User: Which surface does this nanobody cover on its target, Late endosomal/lysosomal adaptor and MAPK and MTOR activator 5 from Pezizales?

Target: MDPSAITRFLDGVMASPSVSGAILINAQDGLCLGATGKAREDDAPQLLVASRKACDQDGVGCVQIRGGKVSLQLGEKVLVGVFKDV

Starting nanobody: QVQLVESGGGSVQAGGSLRLSCAASGSTFRDLIVGWFRQAPGKEREGVAALVGLVGFTYYANSVKGRFTVSLDNAKNTVYLQMNSLKPEDTALYYCAARPRFGLGLLRPELYAYWGQGTQVTVSA

Folding the sequences together gives this model.
């Protein structure tokens, strides 16, 4: 996956209102593909584990970490986390 | 302004395959999120598959998982929906749609800004 494409994607997510962080995670092995804002690379394992329980059949979920809400979208091969302001 | 044109619809027997195409002008699919939607007679329009062009993120409705594959050819600025193991319940008018930014609800039609006119798929028993 192109590192510059990951950066552009995450920057696009950050442009939305109330978004304070974004992270892209390999859903198969839990490796962080990129993180920005309040998201940290080492959030990736916790978010992947949480997505298995918190995401519904449409791959959408929400969890709290470090005092903030993280909206999750689990796809076929990747997980997107969107950190929102509290 | 983004314009979308679908093609590749037709009639096929159950168990068969079809490949739909969606060509774009006015923007590149690499910069867009693309959704495939369908509407059968008497039913609500429902999401089938989505692709985030920039990072290749794909998502599928449970009803088509394992049978349908969405892909992007950047050189042709064309998105494909490969439909295998077709069933009569897949009969519908299929739409290509696009939106510029990622957000939750990838299969929610109300979140998509640009729409094609649709291509008919008919699957006979």
């Amino acid at each position: 996956m192109d590192p510059s494409a990951i950066t552009r994607f995450l920057d696009g997510v950050m442009a939305s209102p109330s978004v304070s962080g974004a992270i892209l995670i390999n859903a198969q092995d839990g490796l962080c593909l990129g993180a920005t804002g309040k998201a940290r690379e080492d959030d990736a394992p916790q978010l992947l584990v949480a997505s298995r329980k918190a995401c519904d059949q449409d791959g959408v979920g929400c969890v709290q970490i470090r005092g903030g809400k993280v909206s999750l979208q689990l796809g076929e091969k990747v997980l997107v986390g969107v950190f929102k302001d509290v | 302004q983004v314009q979308l044109v679908e093609s590749g619809g037709g009639s096929v027997q159950a168990g068969g395959s079809l490949r739909l195409s969606c060509a774009a002008s006015g923007s590149t699919f690499r910069d867009l999120i693309v959704g495939w939607f369908r509407q059968a007679p008497g039913k609500e329009r429902e999401g089938v598959a989505a692709l985030v062009g920039l990072v290749g993120f794909t998502y599928y409705a449970n009803s088509v998982k394992g049978r349908f594959t969405v892909s992007l050819d950047n050189a042709k600025n064309t998105v494909y929906l490969q439909m295998n193991s077709l069933k009569p319940e897949d009969t519908a008018l299929y739409y290509c749609a696009a939106r510029p930014r990622f957000g939750l609800g990838l299969l929610r039609p109300e979140l998509y800004a640009y729409w094609g006119q649709g291509t008919q798929v008919t699957v006979s028993a």

Expert: It covers the N-terminal helix, the neighbouring strands and their loops, mainly using CDR2 and CDR3. All structures and changes in binding here come from computation, not measurement. Numbering runs sequentially along each chain, without an antibody scheme, and replacements are always in the nanobody.

User: The first candidate is p.Phe102Val. This CDR3 ring rests on target Phe9, Val13, Gln73 and Val80. What happens?

Expert: Predicted affinity falls sharply, and no reliable bound arrangement emerges. Valine is probably too short to bridge helix and strands as the ring does.

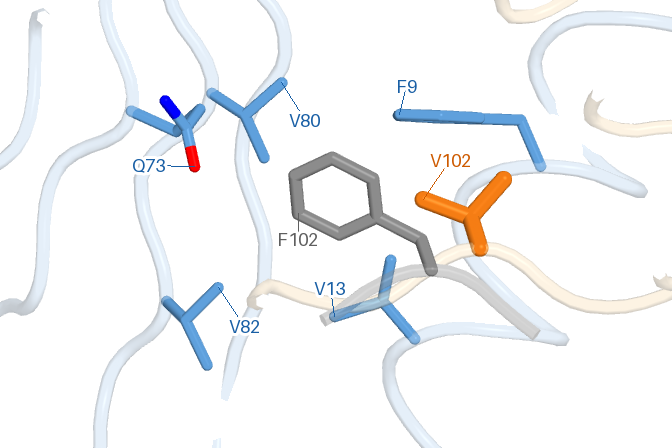
p.Phe102Val near Phe9, Val13, Gln73 and Val80, with the old side chain gray, the new one orange and target residues blue. Only one of the repeated predictions is pictured each time, with dashes for its possible hydrogen bonds; a bond that most other predictions lack is treated as absent in the text.

User: What about p.Val55Ile + p.Leu107Arg? Val55 in CDR2 touches target Met1, Phe9 and Leu24, while Leu107 in CDR3 has no lasting contact.

Expert: The pair comes out ahead in the prediction and becomes the running best. Ile55 keeps the same hydrophobic partners, and Arg107 forms a salt bridge with target Asp58. The nanobody's Tyr59 trades hydrogen bonds to the backbone of target Asp58 and Gly59 for one to the Asp58 side chain. Either replacement could be responsible.

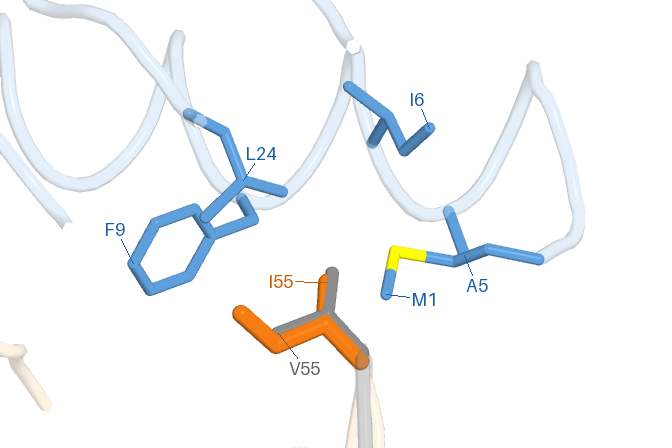
p.Val55Ile beside target Met1, Phe9 and Leu24.

User: And p.Ile55Glu + p.Phe57Tyr? Ile55 occupies that hydrophobic patch, and Phe57 in CDR2 lies against target Gln73, Leu74, Gly75, Val78 and Val80.

Expert: A large predicted loss follows, with no dependable placement of the nanobody. Burying a charge or a hydroxyl among nonpolar groups can be costly, but the two effects cannot be separated here.

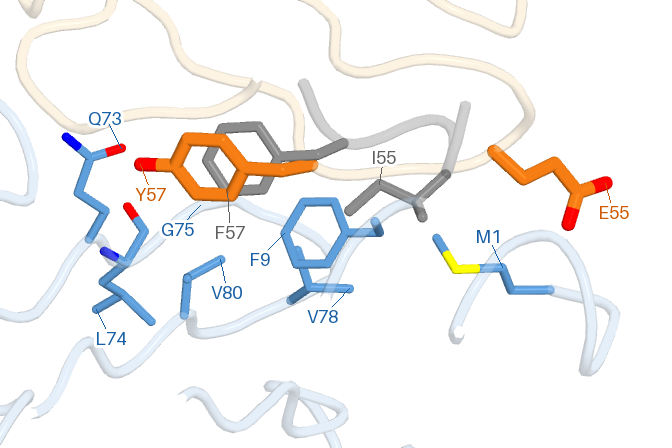
p.Ile55Glu + p.Phe57Tyr with target Met1, Phe9, Gln73 and Val78.

User: Leu104 in CDR3 now touches only target Gln73. How does p.Leu104Phe fare?

Expert: Predicted affinity rises, making this the running best. The ring reaches target Ser71, Leu72 and Val82 as well as Gln73, so it likely covers strand surface that leucine leaves open.

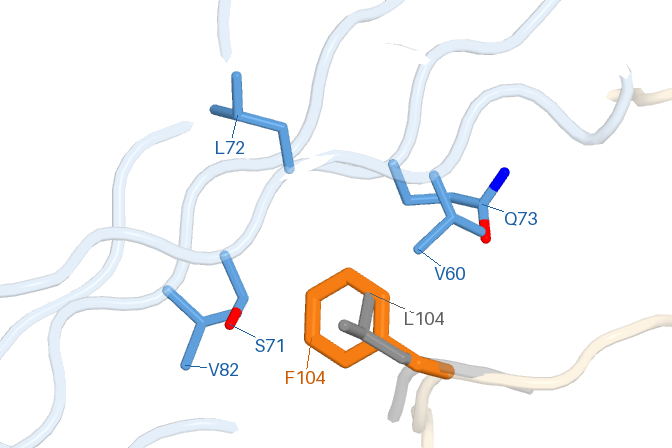
p.Leu104Phe among target Ser71, Leu72, Gln73 and Val82.

User: Next is p.Leu54Val, where CDR2 meets Ala5, Arg8 and Phe9 of the target helix.

Expert: This candidate is expected to be a weaker binder. Valine touches the same residues, so the contacts alone do not explain it; the shorter side chain may fit less snugly.

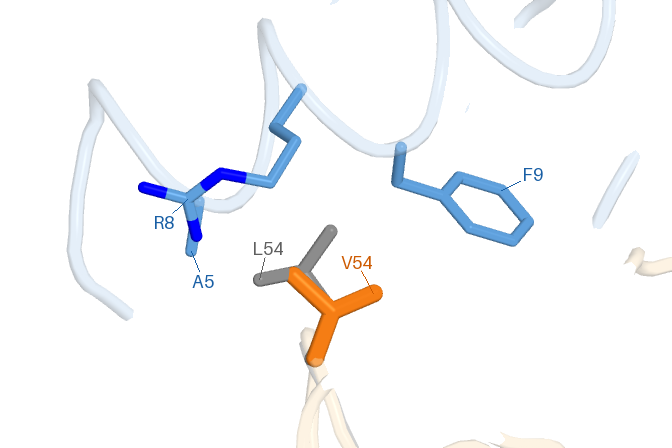
p.Leu54Val against target Ala5, Arg8 and Phe9.

User: What does p.Phe102Trp + p.Phe104Ile do? Phe102 bridges helix and strands, and Phe104 covers target Ser71 to Gln73 and Val82.

Expert: It comes out behind in the prediction. Trp102 retains its partners, whereas Ile104 loses its own and touches only target Val60. That lost packing is a plausible cause, though tryptophan's bulk may contribute.

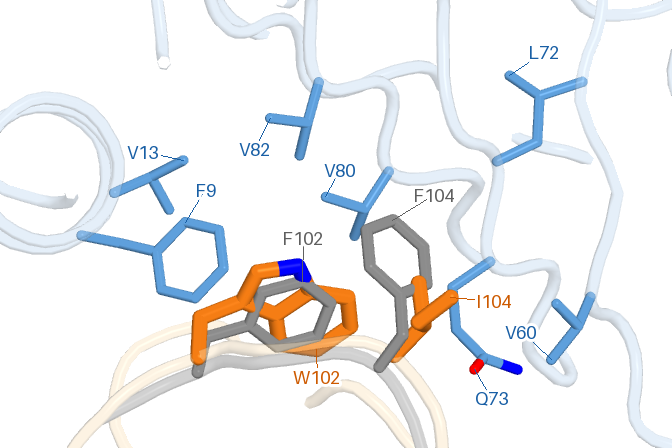
p.Phe102Trp + p.Phe104Ile with target Phe9, Val60, Gln73 and Val82.

User: Take p.Phe57Leu, replacing the ring against target Gln73 to Gly75, Val78 and Val80.

Expert: Predicted affinity is about the same, and the running best stands. Leucine keeps Gln73, Gly75 and Val78, while the nanobody's Tyr59 regains a hydrogen bond to the target Asp58 backbone. A smaller hydrophobic side chain apparently suffices.

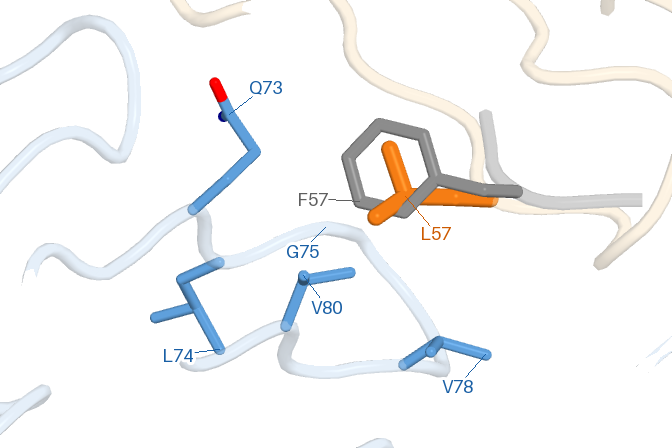
p.Phe57Leu beside target Gln73, Gly75 and Val78.

User: Leu106 in CDR3 leans on target Gln73. What comes of p.Leu106Lys?

Expert: Predicted affinity is far lower, and the complex has no trustworthy structure. Leucine may shield the interface or support the loop in a way that charged lysine cannot.

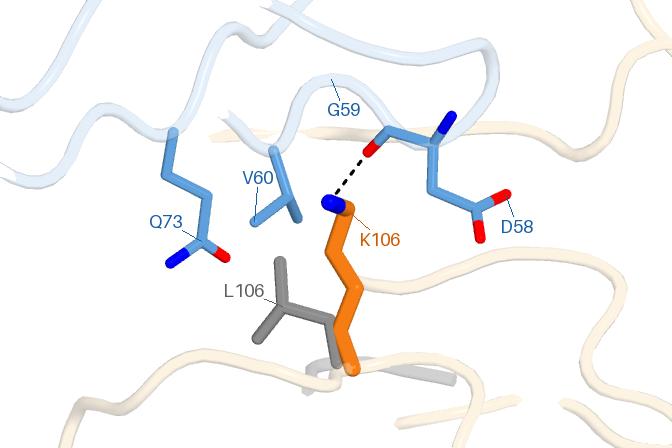
p.Leu106Lys near target Asp58, Val60 and Gln73.

User: Consider p.Arg30Leu + p.Phe57Tyr. Arg30 in CDR1 pairs with target Asp2 but sits near the like-charged Arg8; Phe57 has its strand and loop contacts.

Expert: The candidate falls far behind in the prediction. Leu30 makes no stable contact. Tyr57 hydrogen-bonds to target Gln73 and the backbone of Leu74 and Gly75, but leaves Val80. Those bonds may not repay the cost of taking the hydroxyl out of water, although the lost salt bridge could also matter.

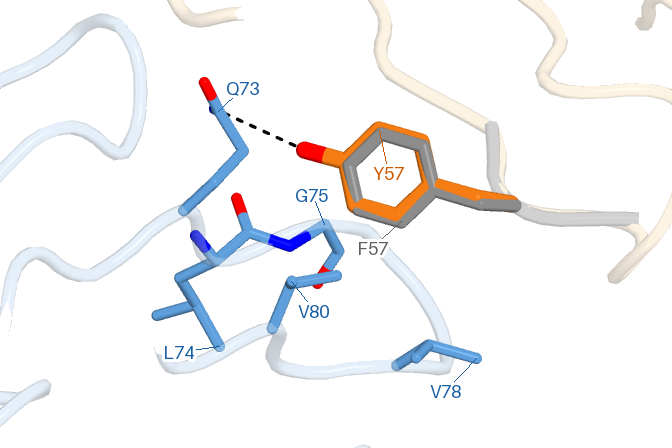
p.Phe57Tyr with target Gln73, Leu74, Gly75 and Val80.

User: What about p.Arg107Ser, given that Arg107 lies against target Asp58 in a salt bridge?

Expert: Predicted affinity falls. Serine only grazes Asp58, suggesting that arginine's reach and charge are useful beside this acidic loop.

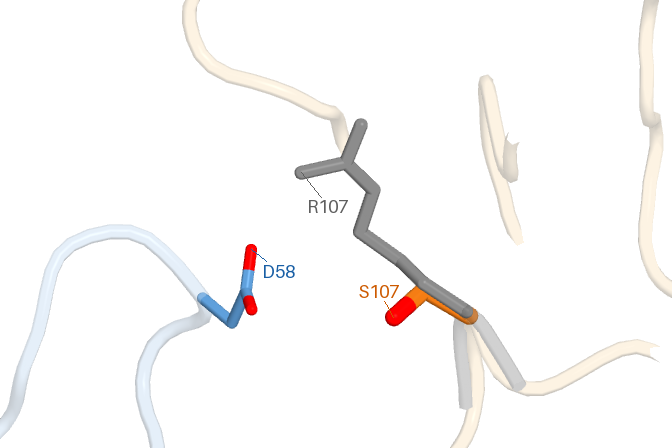
p.Arg107Ser opposite target Asp58.

User: Tyr59 in CDR2 rests on target Asp58 and hydrogen-bonds to it. How does p.Tyr59Ile compare?

Expert: The prediction is essentially level, so it is not kept. Isoleucine merely brushes target Asp58, Gln73, Leu74 and Gly75, which suggests the hydrogen bond brings little net benefit.

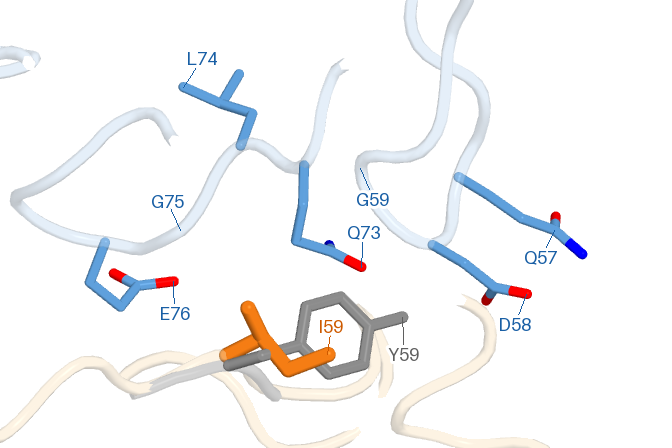
p.Tyr59Ile near target Asp58, Gln73, Leu74 and Gly75.

User: And p.Tyr59Phe, from the same tyrosine on target Asp58?

Expert: That gives a predicted gain and a new running best. The ring still rests on Asp58, without the hydrogen bond. Phenylalanine may keep packing that isoleucine lacks while avoiding the cost of partly burying a hydroxyl.

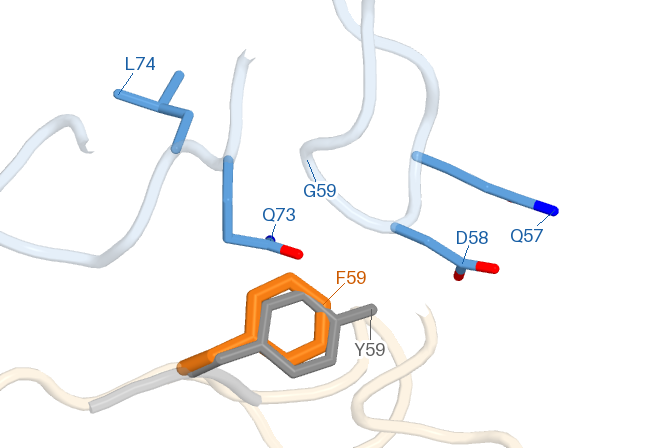
p.Tyr59Phe beside target Gln57, Asp58 and Gly59.

User: How does p.Phe102Val fare in this background, where the ring still touches target Phe9, Val13, Gln73 and Val80?

Expert: Again, predicted affinity drops steeply. Valine makes only a glancing contact with Val13, supporting the idea that this site needs a large side chain.

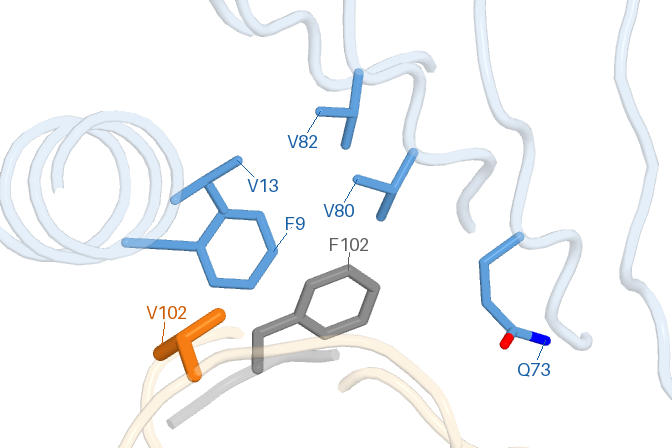
p.Phe102Val with target Phe9, Val13, Gln73 and Val80.

User: Next comes p.Arg30Glu + p.Phe57Leu. Arg30 sits by target Asp2 and Arg8, and Phe57 spans target Gln73 to Gly75, Val78 and Val80.

Expert: It is expected to be a much weaker binder. Glu30 loses the salt bridge and scarcely reaches Arg8, while Leu57 holds only Val78. Since p.Phe57Leu alone was neutral earlier, suspicion falls on glutamate, perhaps repelled by Asp2, or on the combination.

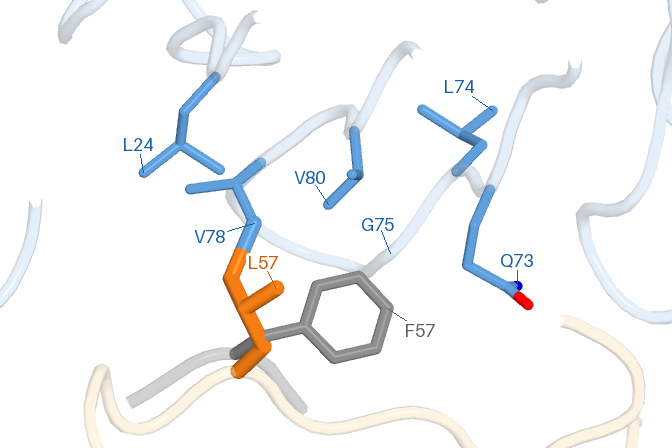
p.Phe57Leu near target Gln73, Val78 and Val80.

User: What of p.Ile33Ala + p.Phe59Tyr? Ile33 in CDR1 has no regular target contact, and Phe59 rests on target Asp58.

Expert: The predicted loss is large. Ala33 makes no steady contact either. Tyr59 stays on Asp58 and hydrogen-bonds to the target Gln57 backbone, and the nanobody's Phe57 loses target Val80. Restoring tyrosine undoes an earlier predicted gain, and Ile33 may additionally support the binding loops from within.

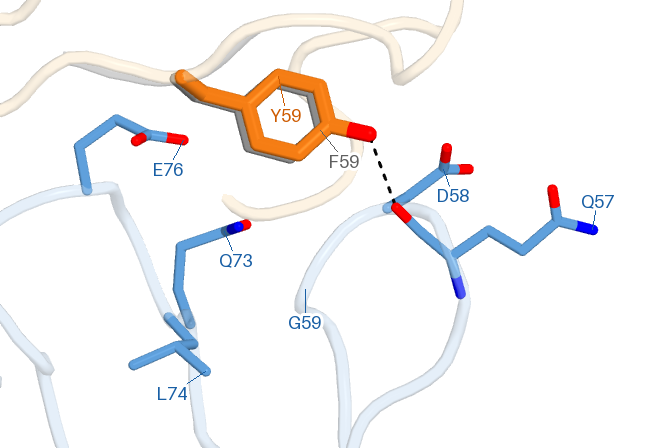
p.Phe59Tyr beside target Gln57 and Asp58.

User: Ile55 nestles against target Met1, Phe9 and Leu24. What happens with p.Ile55Arg?

Expert: Predicted affinity falls a long way, with no credible bound structure. Together with the glutamate candidate, this suggests the hydrophobic patch accepts neither charge.

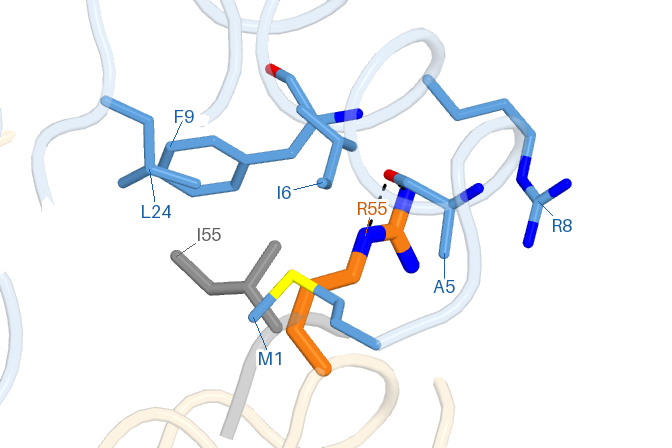
p.Ile55Arg among target Met1, Phe9 and Leu24.

User: And p.Arg30Leu alone, replacing the arginine between target Asp2 and Arg8?

Expert: Predicted affinity hardly moves, and the running best remains. Leucine has no persistent contact, so losing attraction to Asp2 may be offset by losing repulsion from Arg8. This points to Tyr57 as the likelier problem in their earlier pairing.

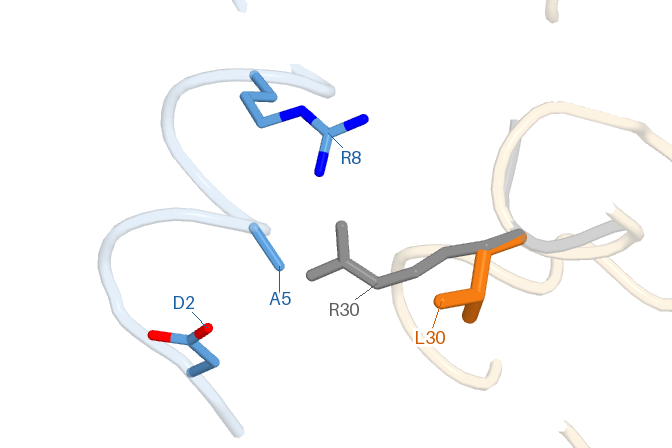
p.Arg30Leu near target Asp2, Ala5 and Arg8.

User: How about p.Phe57Leu + p.Gly105Tyr? Phe57 has its usual strand and loop partners, and Gly105 in CDR3 just skims target Gln73.

Expert: This is expected to be a stronger binder and becomes the running best. Leu57 keeps target Gly75 and Val78. Tyr105 lies on target Asp58 and Val60 and makes a backbone hydrogen bond to Gln73. The nanobody's Phe59 also gains target Gly59, and Phe104 gains Val60. With leucine neutral earlier, tyrosine probably helps by filling vacant space, though it is not tested alone.

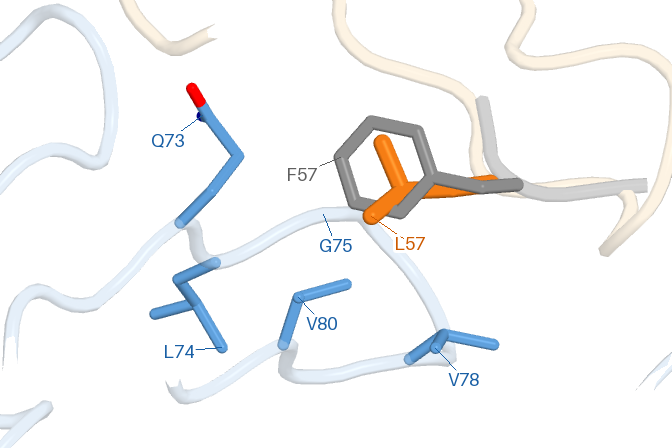
p.Phe57Leu with target Gln73, Gly75 and Val78.

User: What does p.Tyr105Trp do to that tyrosine's contacts with target Asp58, Val60 and Gln73?

Expert: Predicted affinity is lower. Tryptophan keeps only Val60, losing the Asp58 contact and the hydrogen bond, perhaps because the wider ring fits poorly.

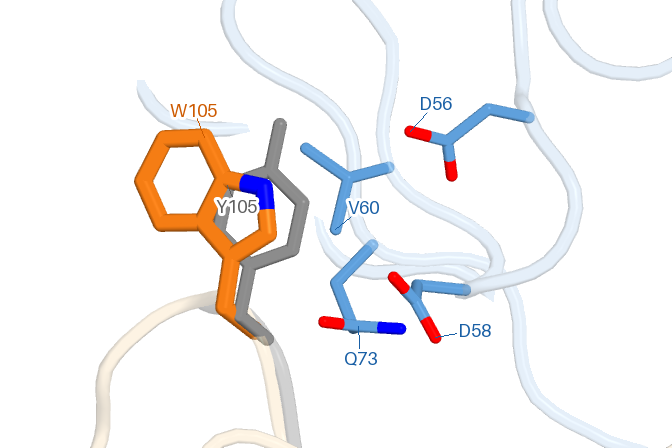
p.Tyr105Trp near target Asp58, Val60 and Gln73.

User: Which design is best overall?

Expert: It carries p.Val55Ile + p.Phe57Leu + p.Tyr59Phe + p.Leu104Phe + p.Gly105Tyr + p.Leu107Arg. Its predicted affinity is far higher than the starting nanobody's, and its interface is modelled with confidence.

Final nanobody: QVQLVESGGGSVQAGGSLRLSCAASGSTFRDLIVGWFRQAPGKEREGVAALVGLIGLTFYANSVKGRFTVSLDNAKNTVYLQMNSLKPEDTALYYCAARPRFGFYLRRPELYAYWGQGTQVTVSA

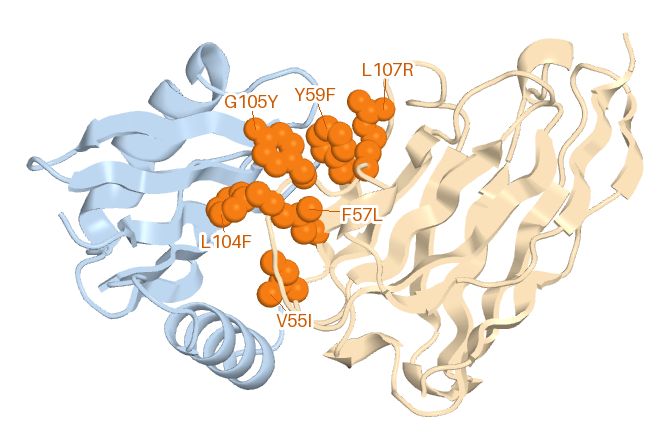
The whole final complex, with the target pale blue, the nanobody pale orange and side chains that differ from the start as orange spheres.

User: What does this target want from a binder?

Expert: The predictions favor hydrophobic cover around target Phe9, from the nanobody's Leu54, Ile55 and Phe102, whose ring also reaches the strands. Around target Val60 and Gln73, they favor Phe104, Tyr105 and Leu106. At target Asp58, they favor the nanobody's Phe59 ring and positively charged Arg107. Nanobody position 57 accepts phenylalanine or leucine, and position 30 arginine or leucine.

The predictions argue against charge at nanobody positions 55 and 106, valine at 54 or 102, serine at 107 and tryptophan at 105. Tyr57, Glu30, Ala33, Trp102 and Ile104 are also suspect, though seen only in combinations. Close nonpolar packing generally appears to matter more here than extra hydrogen bonds.